The target is Polyketide cyclase / dehydrase and lipid transport, and the sequence may represent one domain of it.

Target sequence: MTVSFTCRTRLAMTPEQAFDLSRSVDVHLGSMAKSRERAVAGVTAGLMTLGDTVTWRARHFGLPVRMTSRITQYSFPESFTDEQQRGPFRAFRHVHEFLPDPAGPDGSLPDSSGPDGGGTLMLDHVEFTAPLGILGRLVEKAFLGRYMQHLIEERNSYLQGLG

Starting binder sequence: SEEEEALRRARRELVKILEEAKEKGNEAAIKRVQRYIDAIDNGDAEFLQKHVISIWLLIYAYLNGELFDDDDDTFAQ

Predicted starting complex, target first:
Amino acid sequence: MTVSFTCRTRLAMTPEQAFDLSRSVDVHLGSMAKSRERAVAGVTAGLMTLGDTVTWRARHFGLPVRMTSRITQYSFPESFTDEQQRGPFRAFRHVHEFLPDPAGPDGSLPDSSGPDGGGTLMLDHVEFTAPLGILGRLVEKAFLGRYMQHLIEERNSYLQGLG
Amino acid sequence: SEEEEALRRARRELVKILEEAKEKGNEAAIKRVQRYIDAIDNGDAEFLQKHVISIWLLIYAYLNGELFDDDDDTFAQ
Repeated sequence: MTVSFTCRTRLAMTPEQAFDLSRSVDVHLGSMAKSRERAVAGVTAGLMTLGDTVTWRARHFGLPVRMTSRITQYSFPESFTDEQQRGPFRAFRHVHEFLPDPAGPDGSLPDSSGPDGGGTLMLDHVEFTAPLGILGRLVEKAFLGRYMQHLIEERNSYLQGLG
Repeated sequence: SEEEEALRRARRELVKILEEAKEKGNEAAIKRVQRYIDAIDNGDAEFLQKHVISIWLLIYAYLNGELFDDDDDTFAQ
């Protein structure tokens, strides 16, 4: 069974800035200080781009967790996707979208016609499947979805503080 | 049922973890793992639902050889 959710976050920065912050290993580590997250393999600092991998080691519920992610889709500054290559999920996919913040109802929606001093509406589309077998059915409950959504919201609050 | 089978399989892994925790003298791990085994044996559905993520991650860390590696403070925090 696939669990999915979407987070919507307004950032006081351009889509280009939000895109670069969201693909920064350094920003991610700062956003996850409570989990004592470290980048231990792959791109361990700086900005990730298409095909790059990073292996994270963190603590959740007092337990060590490793996860390797890869950038599998990349369209600057509009979107990128990261997917688990190895880790605790059967599958994990995170689509990041960065939309210019609309200026008003009259058709000033995001297009290339010009900036109006606005920000970014950042969308995080997260999909994952719990591991099959031992606890797969028990993990499907909303608890894991809520926990993952909380982590993304904490990351997003961190990004808001940077803008 | 699928849930009963999943708990039975989880219990088998938890027993292995308990045995290794005892061999290493890791009292915090012993207590934590024993609580999970007891909850399964007692059918404590409320506890199991609340802690299912922790049980899953514990077994995952064990199966990947990371639970009792050189970072011995995993359970001391």

All structures and outcomes described here were computed, and no affinity was measured.

## Trial 1: T74I

The starting binder served as the first working design, and its placement on the target was too uncertain to assign contacts. T74I replaced a small polar residue in its C-terminal loop with a hydrophobic one. Predicted affinity was essentially unchanged. The placement stayed uncertain, and the mutation was not kept.

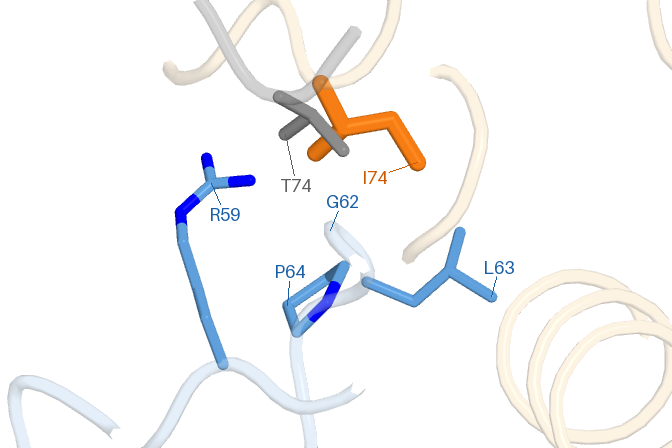
T74I with target R59, G62, L63 and P64, showing the old side chain in gray, the new one in orange and target residues in blue. Dashes in these pictures mark polar contacts in a single prediction; the text follows the consensus of the predictions, so the two can differ.

## Trial 2: E66Q

E66Q removed a negative charge from a binder loop residue with no established partner. The mutation was predicted to be harmless but brought no gain. The binding mode remained unresolved, and the glutamate stayed.

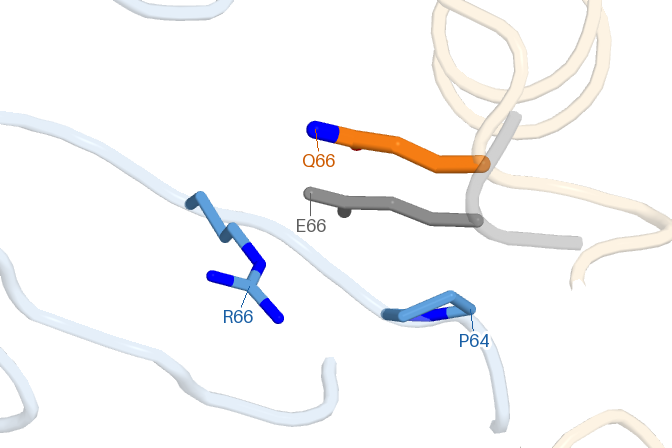
E66Q with target P64 and R66.

## Trial 3: T74A

T74A trimmed the binder's loop threonine, whose contacts were unknown, to a methyl side chain. Predicted binding held level, with no clearer placement. Neither enlarging nor shrinking this residue had mattered, suggesting that its side chain was not what limited the design.

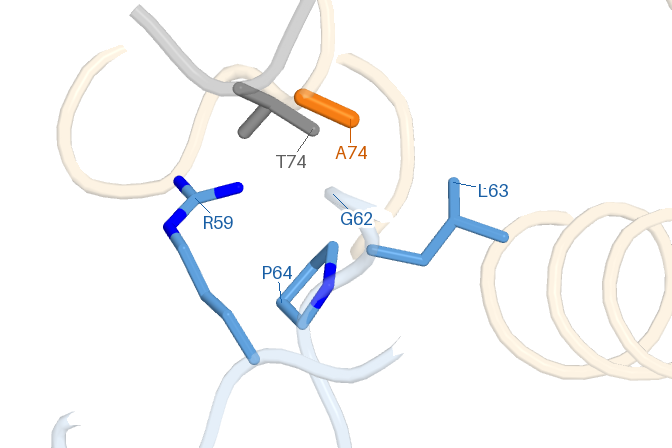
T74A with target R59, G62, L63 and P64.

## Trial 4: I59M

In binder helix 3, I59M exchanged a branched side chain of undetermined contacts for a more flexible one. The variant was neither a better nor a poorer predicted binder. The swap preserved hydrophobic character but did not define an interface, and it was set aside.

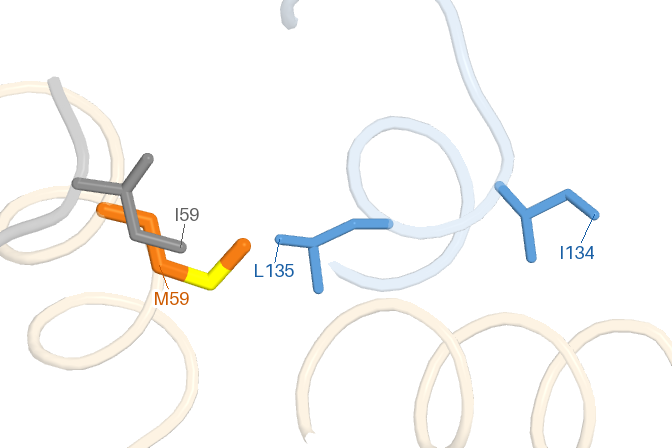
I59M with target I134 and L135.

## Trial 5: L57V

L57V shortened another hydrophobic residue of helix 3, also without assignable contacts. The variant was predicted to bind about as tightly as the working design. Its orientation on the target was still ambiguous, and leucine was retained.

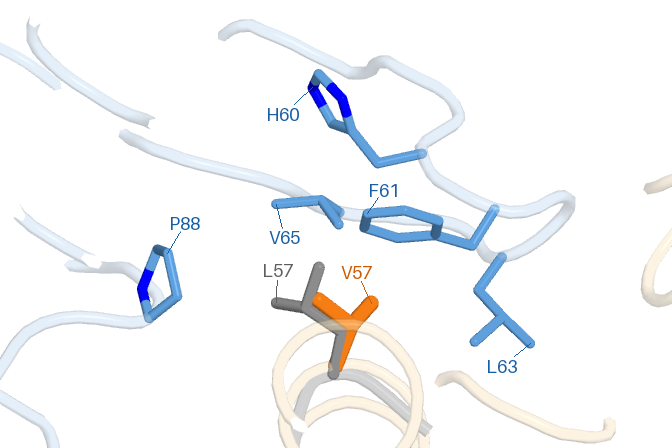
L57V with target H60, F61, L63, V65 and P88.

## Trial 6: Q49H

Q49H introduced an imidazole ring into helix 3, in place of a glutamine with no known partner. Predicted affinity stayed about the same. Binder H49 did rest against target F143, a plausible pairing of aromatic rings, but the contact brought no evident advantage and the mutation was dropped.

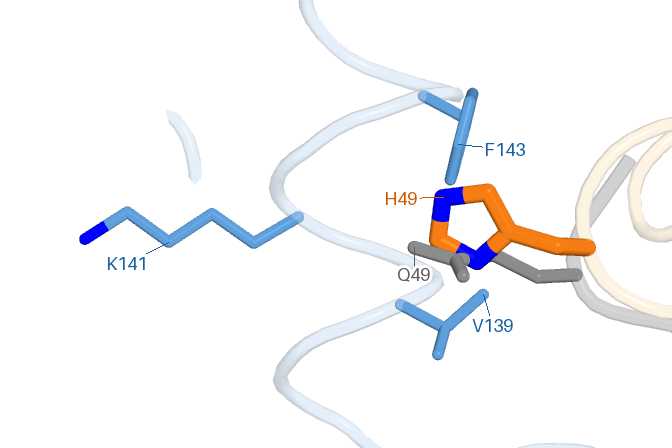
Q49H with target V139, K141 and F143.

## Trial 7: I53K

I53K put a positive charge on helix 3, at an isoleucine whose contacts could not be assigned. The mutation was predicted to diminish binding and was rejected. No reliable complex emerged to explain this, although lysine would be costly at a position that needed to bury itself against a nonpolar surface.

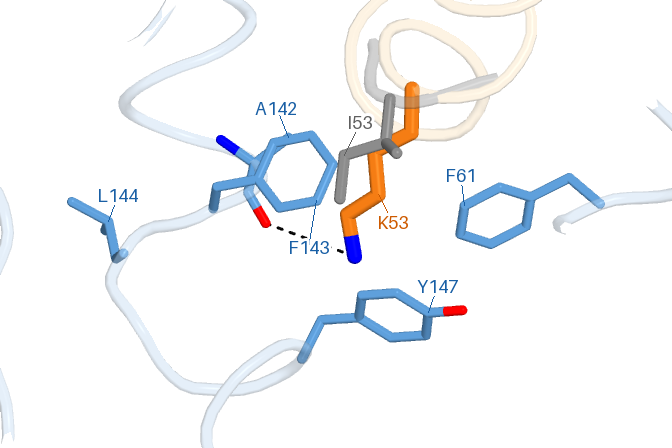
I53K with target F61, A142, F143, L144 and Y147.

## Trial 8: T74Q

T74Q gave the binder's loop threonine, still without defined contacts, a longer polar replacement. The predicted effect on binding was negligible. The placement remained uncertain, and the working design was left as it was.

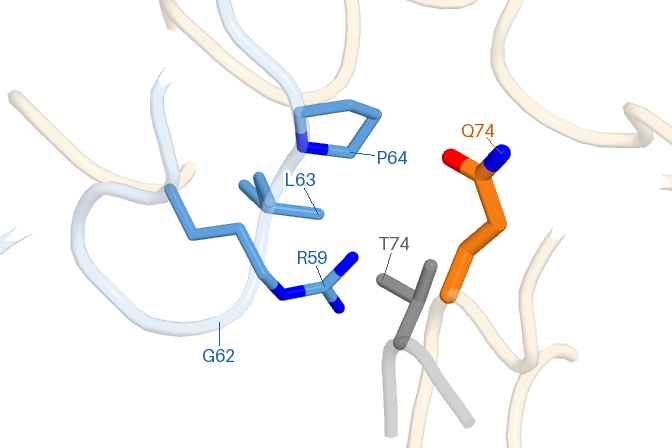
T74Q with target R59, G62, L63 and P64.

## Trial 9: L57P

L57P placed proline within helix 3, at the leucine whose partners were still unresolved. This variant was predicted to bind more weakly and was discarded. It yielded no dependable contacts. Since valine had been tolerated here, the likely cause was the backbone: proline lacks the amide hydrogen that a helix needs for hydrogen bonding.

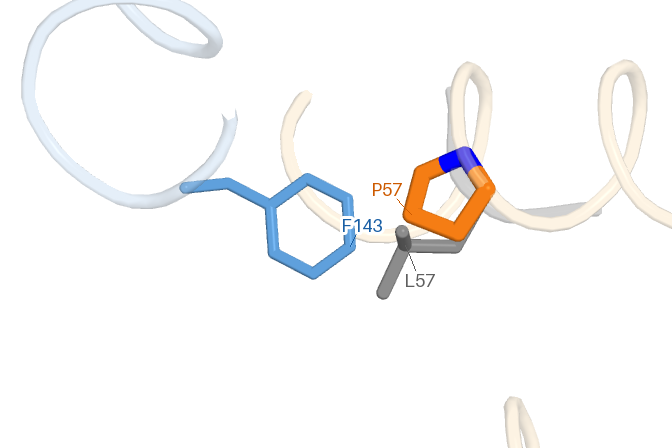
L57P with target F143, with the old binder superimposed on the new pose.

## Trial 10: V52I

V52I added a methylene group to a helix 3 residue with no established contacts. Predicted affinity did not shift appreciably. This conservative enlargement left the binding mode undefined and was not adopted.

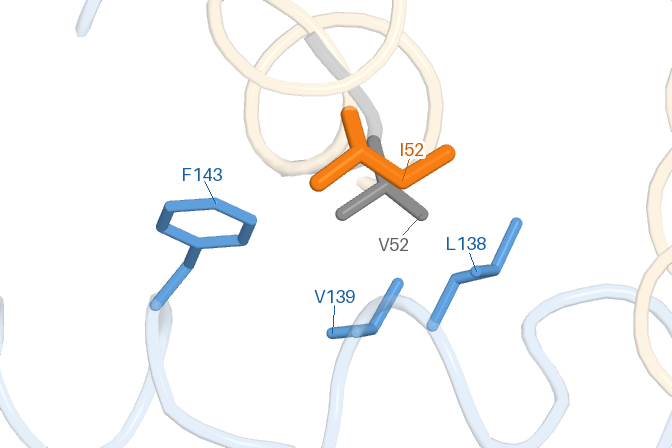
V52I with target L138, V139 and F143.

## Trial 11: D71R

D71R reversed a charge in the acidic stretch of the binder's C-terminal loop, where no partner could be assigned. The mutation was predicted to be neutral. The complex stayed too uncertain to reveal any charge pairing, and aspartate was retained.

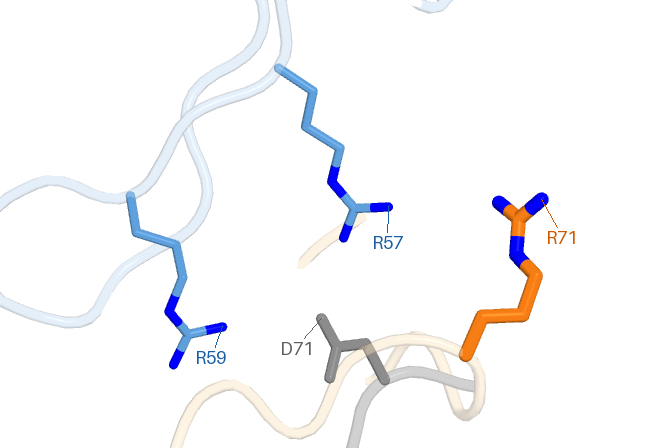
D71R with target R57 and R59.

## Trial 12: E2L

E2L made the start of binder helix 1 more hydrophobic, replacing a glutamate of unknown contacts. The variant was a comparable predicted binder. A nonpolar side chain here did not settle the placement, so the starting sequence remained the working design.

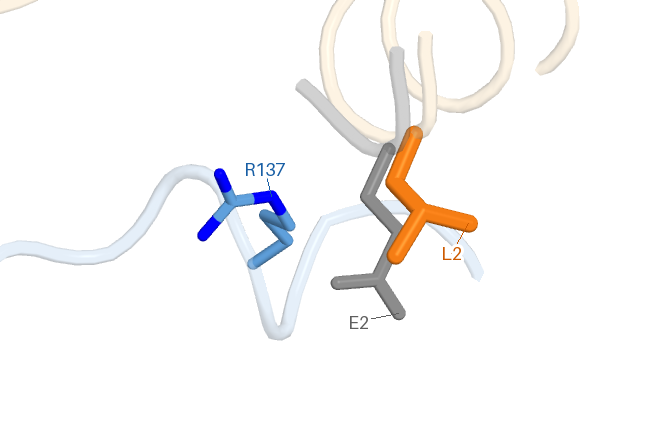
E2L with target R137.

## Trial 13: W56L

W56L replaced the tryptophan of helix 3, whose partners were undetermined, with a smaller aliphatic residue. Predicted affinity decreased, and the mutation was rejected. Without a trustworthy complex the reason was uncertain, but leucine offers less packing surface than an indole ring and no side-chain hydrogen-bond donor.

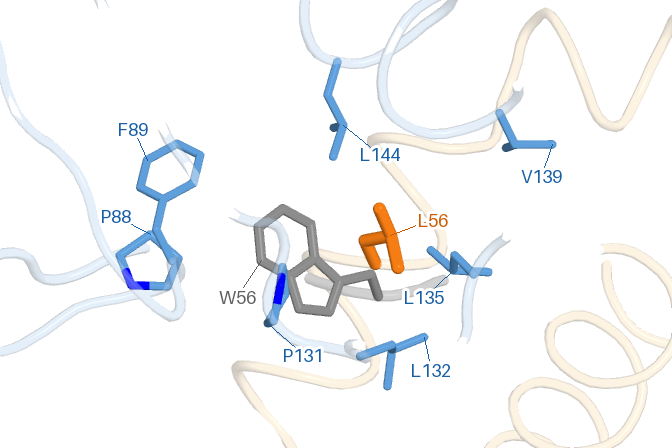
W56L with target P88, F89, P131, L132, L135, V139 and L144.

## Trial 14: R9F

R9F exchanged a charged residue of helix 1, with no assignable contacts, for an aromatic one. The mutation was predicted to boost binding greatly, and the variant became the working design. The binder now took up a defined position, with F9 packed against target L135. That leucine belongs to a hydrophobic stretch of the target, which probably accepted a phenyl ring far more readily than a charged guanidinium group.

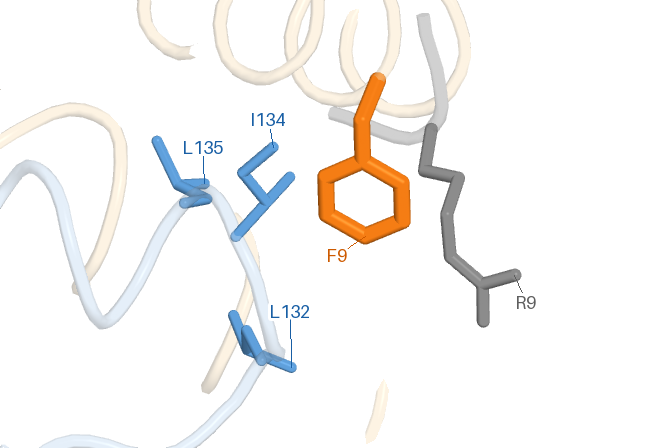
R9F with target L132, I134 and L135.

## Trial 15: L63I

L63I changed the branching of binder L63, a helix 3 residue that only grazed target L132. Predicted binding matched that of the R9F working design. Isoleucine made the same marginal contact, consistent with a position at the edge of the interface. Packing of binder A6 on target L135 and of binder Q49 on target F143 disappeared without apparent net cost. The mutation was not kept.

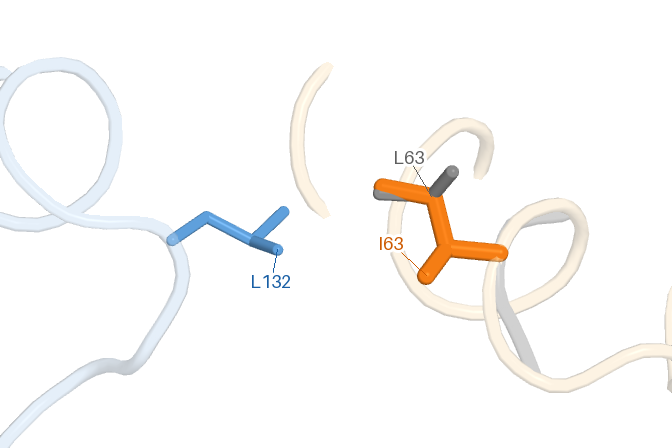
Binder L63I with target L132.

## Trial 16: Y60R

Y60R replaced a helix 3 tyrosine that lay against target G87 and P88 and hydrogen-bonded to the G87 backbone. The variant was a far poorer predicted binder and was rejected. Arginine preserved the hydrogen bond and the P88 contact but no longer packed on G87, suggesting that the flat ring's fit against this loop mattered.

Elsewhere, the hydrogen bond to the backbone of target F61 passed from binder R32 to binder S54, and binder D73 formed a salt bridge with target R57. These polar gains evidently did not compensate.

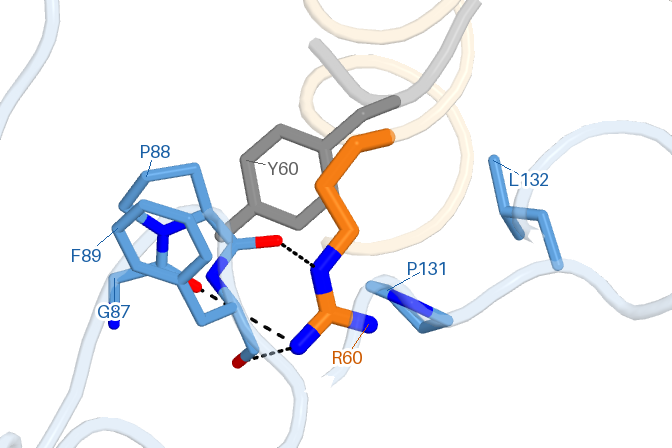
Y60R with target G87, P88, F89, P131 and L132.

## Trial 17: T74V

T74V swapped a hydroxyl for a methyl group at binder T74, which now packed on target P64 and hydrogen-bonded through its backbone to target R59. The mutation was predicted to be harmless, with no benefit. Valine kept both interactions, probably because it has threonine's shape and the hydrogen bond did not involve the side chain. Threonine remained in the working design.

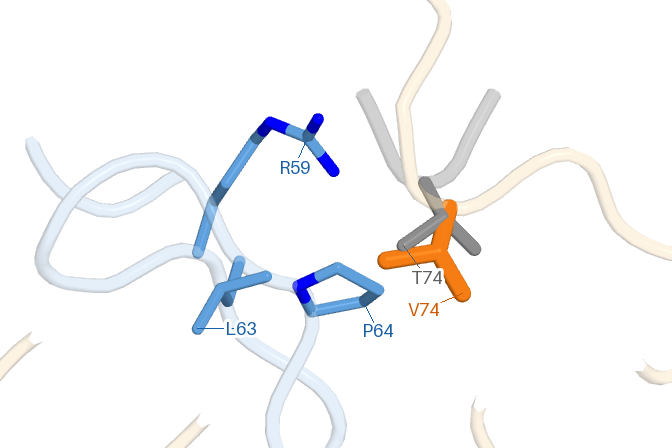
T74V with target R59, L63 and P64.

## Trial 18: A61L

A61L enlarged a helix 3 alanine that had no consistent contact with the target. Predicted affinity increased, and the mutation joined R9F in the working design. Binder L61 reached target L63, probably extending the hydrophobic interface across a gap that alanine could not span. Binder R32 lost its hydrogen bond to the backbone of target F61, a loss that the new packing appeared to outweigh.

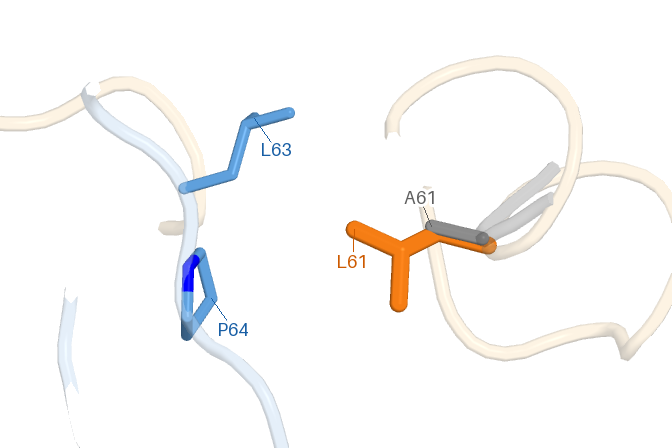
A61L with target L63 and P64.

## Trial 19: Y60P

Y60P put proline in place of the binder tyrosine that packed on target G87 and P88 and hydrogen-bonded to the G87 backbone. The variant was predicted to bind much more weakly and was discarded. Proline touched only P88. As with arginine, losing the ring's fit was a likely cause, here compounded by the missing hydrogen bond and possibly by distortion of helix 3.

The changes spread across the interface. Binder E2 lost its salt bridge with target K141, while binder A6 and W56 came off target L138 and P88, respectively. New packing of binder F9 on target L132 and hydrogen bonds from binder N64 to target R86 and G87 did not make up the deficit.

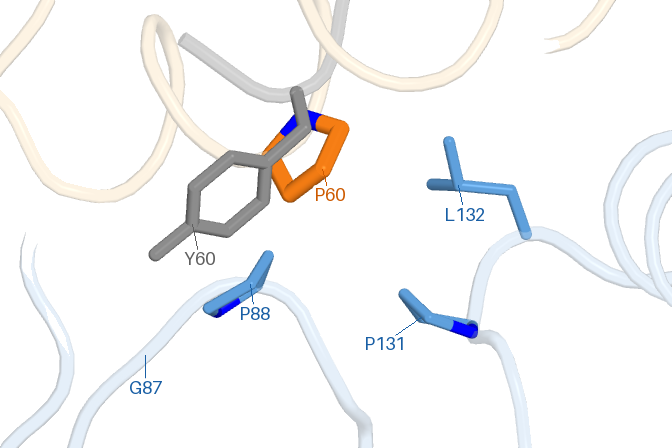
Y60P with target G87, P88, P131 and L132.

## The final design and the target's preferences

The best design was R9F+A61L, a far better predicted binder than the start, with a confidently modelled interface.

Final binder sequence: SEEEEALRFARRELVKILEEAKEKGNEAAIKRVQRYIDAIDNGDAEFLQKHVISIWLLIYLYLNGELFDDDDDTFAQ

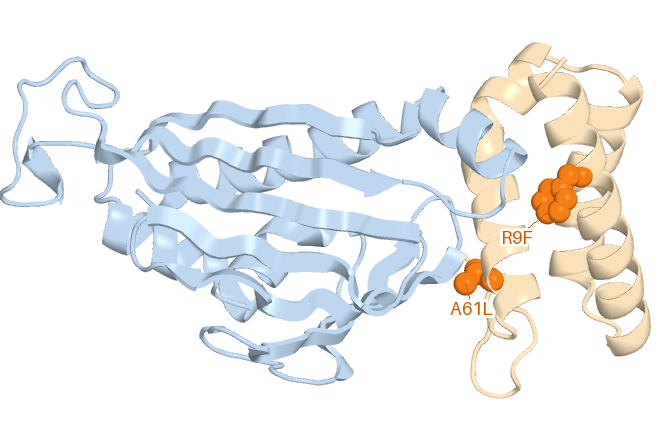
The final complex, with the target in pale blue, the binder in pale orange and the side chains that differ from the start as orange spheres.

The predictions favored hydrophobic coverage of the target by two binder helices. In helix 1, A6, F9 and A10 gathered around target L135, and an aromatic residue in place of arginine at position 9 gave the largest predicted gain.

Helix 3 supplied the core. Binder W56 packed against target P88, A130, P131, L132, L135, V139 and L144 and hydrogen-bonded to the P131 backbone, a role that suited a large aromatic donor. Binder I53 met target F61, F143 and L144, calling for a nonpolar side chain. Binder L57, L58 and L61 covered target L63, with leucine preferred over alanine at position 61. At binder position 60, the predictions favored tyrosine, which both covered the target's G87–P88 loop and hydrogen-bonded to it.

Around this core, binder E2, E66 and D72 paired with target K141, R86 and R57, respectively, although no trial showed these salt bridges to be necessary. The binder's tail also hydrogen-bonded through its backbone to target R59 and R36, and position 74 tolerated every substitution tried.

The predictions argued against a positive charge at binder position 53 or 60, a smaller aliphatic residue at 56, and proline at 57 or 60. They favored extending nonpolar packing while preserving the aromatic residues and backbone of helix 3.